# Substitutions at the interface of a nanobody and a DUF4258 protein

The target was a DUF4258 domain-containing protein from Chloroflexota.

Target sequence: MSSGEADYTAAVISSHASVEMARRRVSEAAVRAVLANPGRRELVRTGRVVLTSLGEPGPSGRAYVLRVFVDADRSPMVVVTVYRSSKIGKYWSKP

Starting nanobody, numbered sequentially along the chain: DVQLQASGGGSVQAGGSLRLSCVASQNLDDDWLMGWYRQVPGSQRERVALIYGDAIQYAGSVEGRFTISRDNAKNSIYLQMNNLKPEDSAVYYCRAARDGYYWGQGTQVTVSS

Structure prediction before any mutation:
Amino acid sequence: MSSGEADYTAAVISSHASVEMARRRVSEAAVRAVLANPGRRELVRTGRVVLTSLGEPGPSGRAYVLRVFVDADRSPMVVVTVYRSSKIGKYWSKP
Amino acid sequence: DVQLQASGGGSVQAGGSLRLSCVASQNLDDDWLMGWYRQVPGSQRERVALIYGDAIQYAGSVEGRFTISRDNAKNSIYLQMNNLKPEDSAVYYCRAARDGYYWGQGTQVTVSS
């Protein structure tokens, strides 16, 4: 658990995000794992961040990233949407 | 299919280093998602490090201390573990994933204070 930085583990999942998770077959456990230990953290705009992690592969073994969008300027913070992508290089470029 | 052989575990004092190796039975290219996991008795396996192409991700508890690397010419991945702590003690497993996934046998790491 990270300390001294923003703690995303307390974020609540919005109803819109829950619908997106069901549609994209993304579990709450997977979203919580990203919130606890994001691979990358980027500002989308003031007050909104995107957290990006490599996902656990399903039965296919195919690699993907999971992107979790959080309104960090709310109390509690809110997961506003989630999506997954196989375009890992698009979202995980080395500096 | 793919068989993975993990090695390099052992006993070391806190602050020490170990290097784990995982050798695959066939060529693994950058399209394989490779990783190291660890398990303490009575707990679920936890992810330690993943590598896919240029993408590398570590568990927060090991970031800055552990380095995953890949040598495709030797069909191998490695985990360099520096500044080891007693809480790093576990059985370490490697995993390869592409069109299915495969686990290696574990290698024990024991860190004494």
């Amino acid at each position: 658990m990270s300390s001294g930085e923003a703690d995303y583990t307390a974020a609540v999942i919005s109803s819109h995000a829950s619908v997106e998770m069901a549609r994209r077959r993304v579990s709450e456990a997977a979203v919580r794992a990203v919130l606890a230990n994001p691979g990358r953290r980027e500002l989308v705009r003031t007050g909104r961040v995107v957290l990006t992690s490599l996902g656990e592969p399903g039965p296919s073994g195919r690699a993907y990233v999971l992107r979790v969008f959080v309104d960090a300027d709310r109390s509690p913070m809110v997961v506003v949407t989630v999506y997954r992508s196989s375009k890992i290089g698009k979202y995980w470029s080395k500096p | 299919d793919v068989q993975l052989q993990a090695s390099g575990g052992g006993s070391v004092q806190a602050g020490g280093s170990l290097r784990l190796s995982c050798v695959a039975s066939q060529n693994l290219d950058d399209d394989w998602l490779m990783g190291w996991y660890r398990q303490v008795p009575g707990s679920q396996r936890e992810r330690v490090a993943l590598i896919y192409g240029d993408a590398i991700q570590y568990a927060g508890s090991v970031e800055g201390r552990f380095t995953i690397s890949r040598d495709n010419a030797k069909n191998s991945i490695y985990l360099q573990m520096n500044n080891l702590k007693p809480e790093d003690s576990a059985v370490y497993y490697c995993r390869a994933a592409r069109d299915g996934y495969y686990w290696g046998q574990g290698t024990q790491v024991t860190v004494s204070s």

All structures and binding outcomes described here were computed, and none was measured experimentally.

## The CDR3 loop and the tip of CDR2

The nanobody variant D99->Y + Y101->N, in CDR3, outperformed the starting design in silico and became the template, the design on which further substitutions were made. Y101 had only grazed target G58 and P59, whereas N101 hydrogen-bonded to the backbone of both. Position 99 lost its backbone bond to target S60. A small amide plausibly suited this exposed backbone, although the two substitutions were not separated.

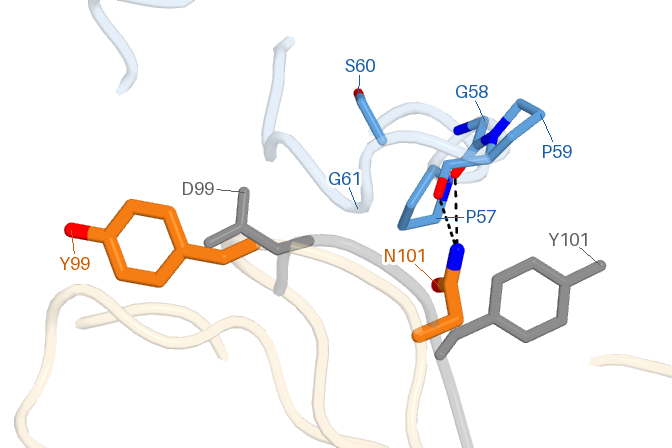
Y101->N + D99->Y beside target P57 to G61, with old side chains in gray, new ones in orange and target residues in blue. Here and below, any dashes link polar atoms that lie close in one sampled model; the text follows the consensus of the predictions, so the two can differ.

M34->L + D54->L was predicted to boost binding and was carried into the template. Position 34, in CDR1, made no stable target contact with either side chain. In CDR2, D54 had scarcely reached target W92, while the new leucine lay against target S93 and K94. This added packing may explain the gain, but an indirect contribution from L34 remained possible.

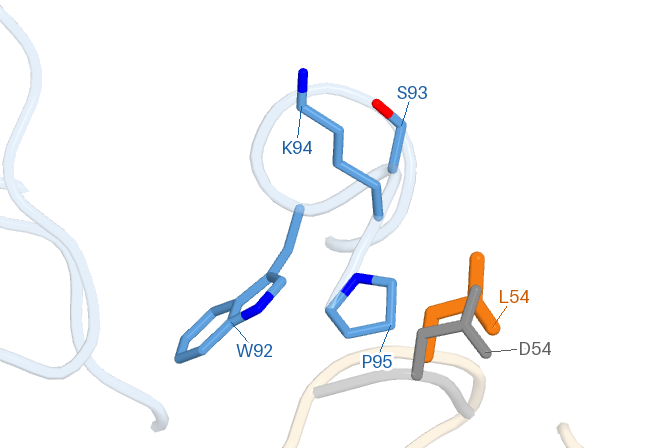
D54->L beside target W92, S93, K94 and P95.

R98->L, in CDR3, underperformed the template in silico. The backbone hydrogen bond from position 98 to target G61 disappeared, as did the packing of nanobody A97 against target P57. Because the lost bond joined main chains, leucine probably acted by altering the loop's conformation.

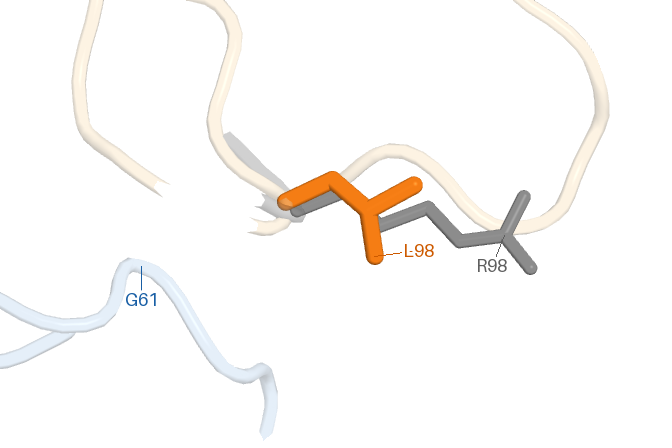
R98->L beside target G61.

## CDR1, CDR2 and CDR3 around target L54 to A63

The calculation strongly disfavored L33->F + N101->Y. In the template, L33 of CDR1 rested on target P57 and N101 bonded to the adjoining target backbone. The variant could not be placed reliably, so crowding by the two rings was only a conjecture.

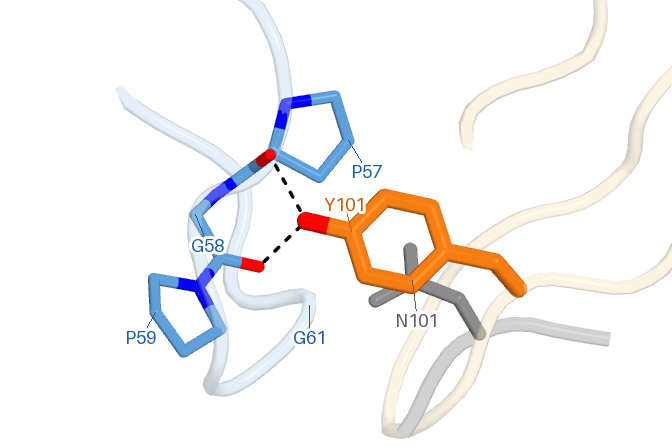
N101->Y beside target P57, G58, P59 and G61.

R95->F + G100->L, both in CDR3, was expected to reduce affinity sharply. Phenylalanine preserved the contact with target P57 but could not replace arginine's salt bridge to target E56. L100 lost the backbone bond that glycine had made with target S60, and nanobody R98 lost its bond to target G61. Both the missing charge and a less flexible loop may have contributed.

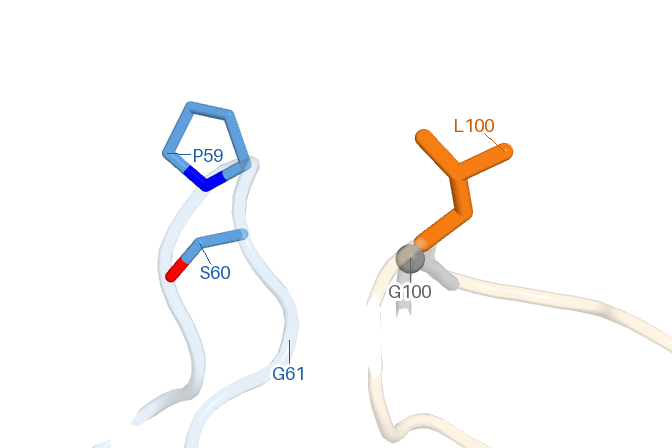
G100->L beside target P59, S60 and G61.

Y52->L + Y99->D, spanning CDR2 and CDR3, was predicted to be very harmful. Y52 had touched target A63 and I88, whereas leucine reached only I88, and nanobody Q57 lost a hydrogen bond to the backbone of target N37. D99 recovered its backbone bond to target S60 and added a salt bridge to target R62, so new polar contacts did not guarantee a better prediction.

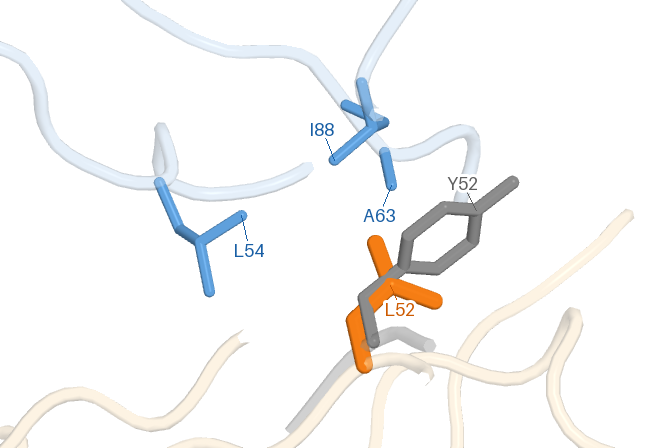
Y52->L beside target L54, A63 and I88.

L33->D + I56->S, in CDR1 and CDR2, underperformed by a wide margin in silico. No dependable arrangement of the complex emerged. L33 had covered target P57, while I56 had merely brushed target W92. Placing a charge against the proline ring was therefore a plausible, though unproven, cause.

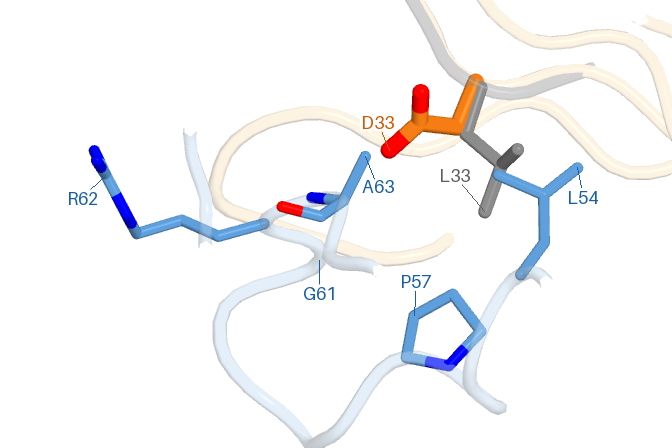
L33->D, laid onto the earlier design's pose, beside target L54, P57, G61, R62 and A63.

Y52->I, made alone, was expected to enhance affinity and entered the template. Isoleucine kept the contact with target I88 and exchanged target A63 for target L54, thereby joining two aliphatic side chains. Leucine at this position had not reached target L54, which suggested that the shape of the branching mattered, although that earlier variant had also carried Y99->D.

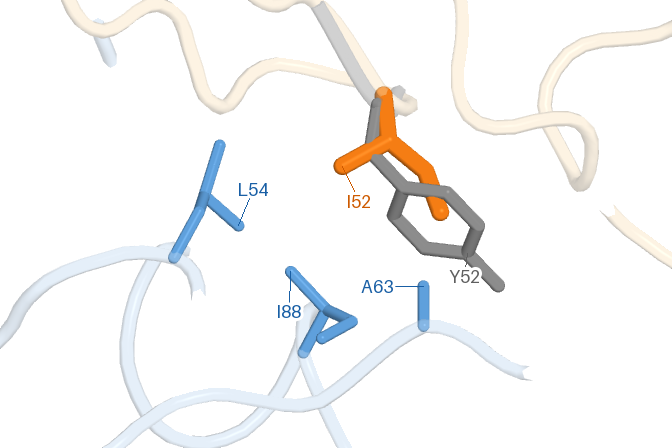
Y52->I beside target L54, A63 and I88.

## CDR2 near target W92 and CDR3 along the target loop

Q57->Y + N101->F was predicted to diminish binding greatly. Q57, in CDR2, had hydrogen-bonded to target S53 and the backbone of target N37 and L54, while nestling against target G39, S53 and W92. N101 had bonded to target G58 and P59. Aromatic rings probably could not reproduce these amide interactions, but the modelled complex was too uncertain to show what replaced them.

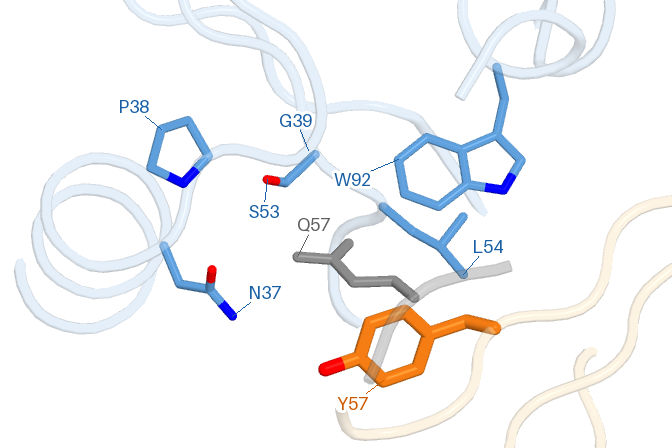
Q57->Y beside target N37, P38, G39, S53, L54 and W92.

L54->K + Y99->F was disfavored by the calculation. Lysine gave up leucine's packing against target S93 and K94, and nanobody A55 lost contact with target L54. Position 99 remained at the fringe of target S60 with either ring. The contact changes thus pointed to CDR2, where a positive charge may have sat poorly near target K94.

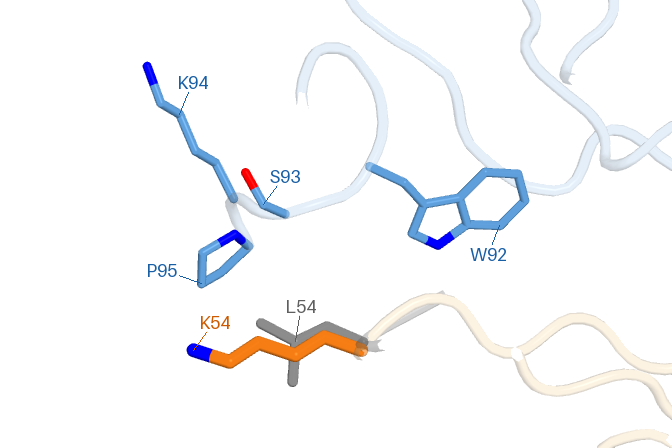
Nanobody L54->K beside target W92, S93, K94 and P95.

The single substitution N101->D was predicted to be severely harmful. The hydrogen bonds to target G58 and P59 vanished, and nanobody L54 lost contact with target K94. Aspartate resembles asparagine in size, but its charged side chain cannot donate a hydrogen bond. The likeliest reading was that the target's backbone carbonyls needed a donor here.

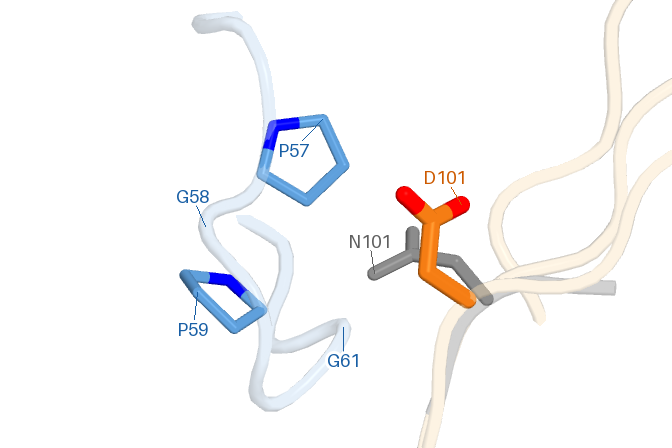
N101->D beside target P57, G58, P59 and G61.

In silico, Y99->G + N101->Y greatly underperformed the template. G99 formed a backbone bond with target S60, while Y101 bonded to the backbone of target P57 and G58 and lay broadly across that loop. However, the bond to target P59 was lost, along with the contacts of nanobody R47, R95 and A97 with target G55, P57 and G61, respectively. The large ring may have gained its contacts at its neighbors' expense.

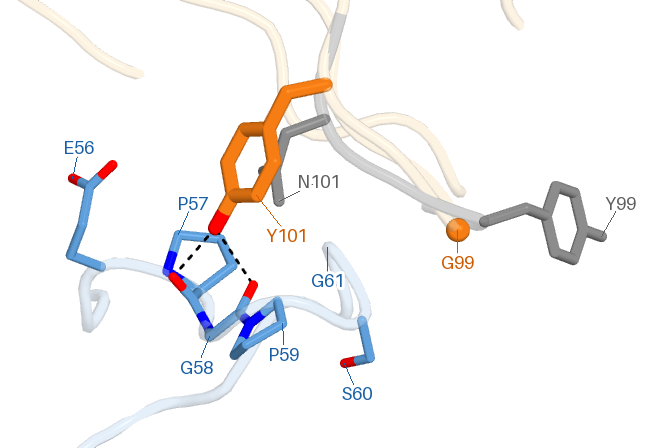
N101->Y + Y99->G beside target E56 to G61.

L50->I + L54->P, both in CDR2, was expected to reduce affinity. Position 50 still contacted target L54, but proline abandoned target S93 and K94 and only skimmed target G89 and W92. Nanobody R95 gained a hydrogen bond to the backbone of target P57, while R47 lost one to target G55. The reduced packing at position 54 offered a possible explanation.

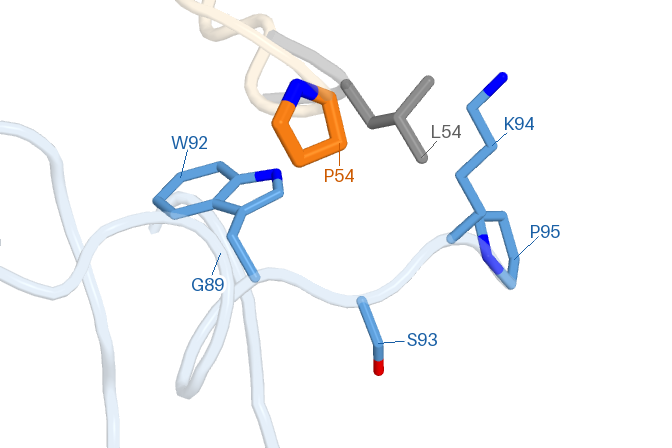
Nanobody L54->P beside target G89 and W92 to P95.

R98->K + Y99->E, in CDR3, was predicted to be harmless but offered no advantage, and the template was kept. Lysine retained the backbone bond to target G61 that leucine had lost, and glutamate, like tyrosine, hardly met target S60. The loop apparently tolerated another long, basic residue at 98 together with a very different one at 99.

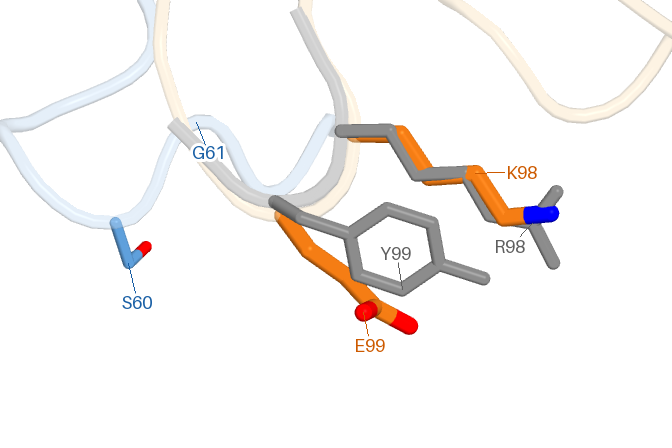
R98->K + Y99->E beside target S60 and G61.

For R95->V + N101->S, the prediction was greatly diminished binding. Valine still touched target P57 but forfeited the salt bridge to target E56, and serine bonded to target G58 without reaching P59. New contacts from nanobody Y37 and G60 came with losses at R47 and A55. Either shortened side chain could have been responsible.

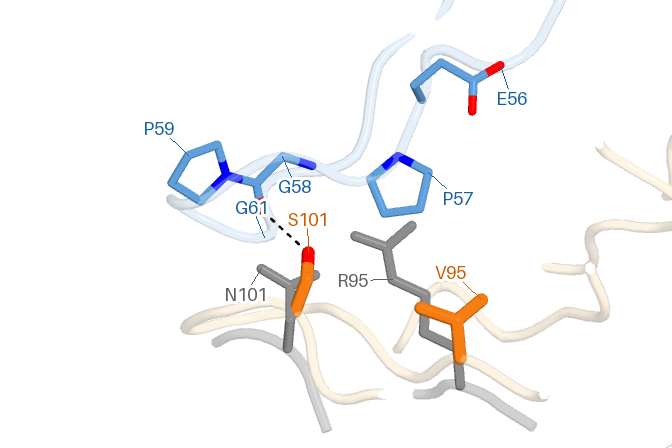
N101->S + R95->V beside target E56, P57, G58, P59 and G61.

R98->G + N101->V was heavily disfavored by the calculation. The template residues had bonded to the backbone of target G61, G58 and P59, but the variant yielded no trustworthy binding geometry. Valine lacks a side-chain donor and glycine may have loosened CDR3, although neither explanation could be checked against contacts.

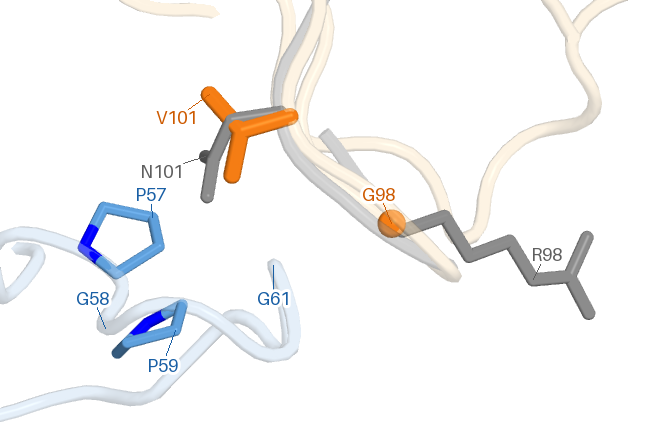
N101->V + R98->G, laid onto the earlier design's pose, beside target P57, G58, P59 and G61.

L54->R + I56->L, in CDR2, was expected to reduce affinity substantially. Nanobody L54 had leaned on target S93 and K94, with I56 at the edge of target W92, and the variant's position on the target was unresolved. As with lysine, repulsion from target K94 was conceivable, but the effect of I56->L was not isolated.

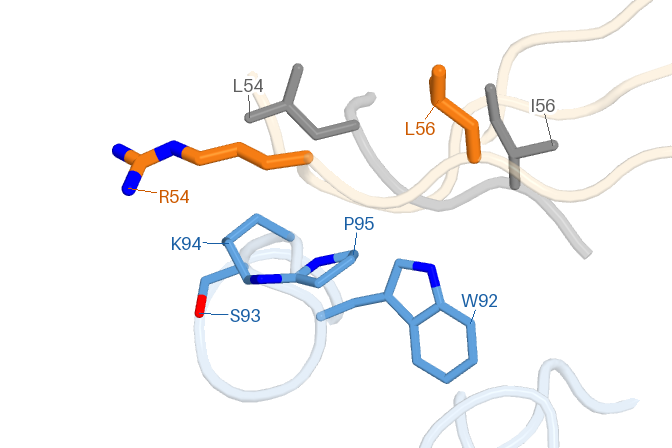
Nanobody L54->R + I56->L beside target W92, S93, K94 and P95.

## The interface as a whole

The best design carried M34->L + Y52->I + D54->L + D99->Y + Y101->N. It far outperformed the starting nanobody in silico, and its interface was predicted with confidence.

Final sequence: DVQLQASGGGSVQAGGSLRLSCVASQNLDDDWLLGWYRQVPGSQRERVALIIGLAIQYAGSVEGRFTISRDNAKNSIYLQMNNLKPEDSAVYYCRAARYGNYWGQGTQVTVSS

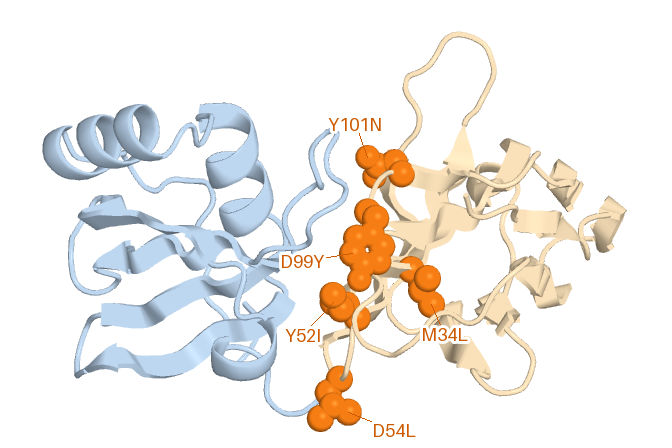
The whole final complex, with the target in pale blue, the nanobody in pale orange and side chains that differ from the start as orange spheres.

Along the target loop from E56 to G61, the predictions favored precise polar contacts. Nanobody R47 and R95 supplied positive charges to target E56, and Y37 added a hydrogen bond. Asparagine was preferred at 101, where it alone was seen to bond to both target G58 and P59. Glycine at 100 and arginine or lysine at 98 supported backbone pairing, while nonpolar L33 and A97 covered target P57.

In CDR2, the predictions favored aliphatic side chains: isoleucine at 52 against target L54 and I88, flanked by nanobody L50 and A55, and leucine at 54 against target S93 and K94. The amide of Q57 tied this region to target N37, S53 and L54.

The clearest substitutions to avoid were aspartate at 101 and leucine at 98, each tested alone. Paired variants also argued against removing R95, replacing L33 or Q57, enlarging G100, placing a ring at 101, or introducing a charge or proline at 54, although their individual effects remained uncertain.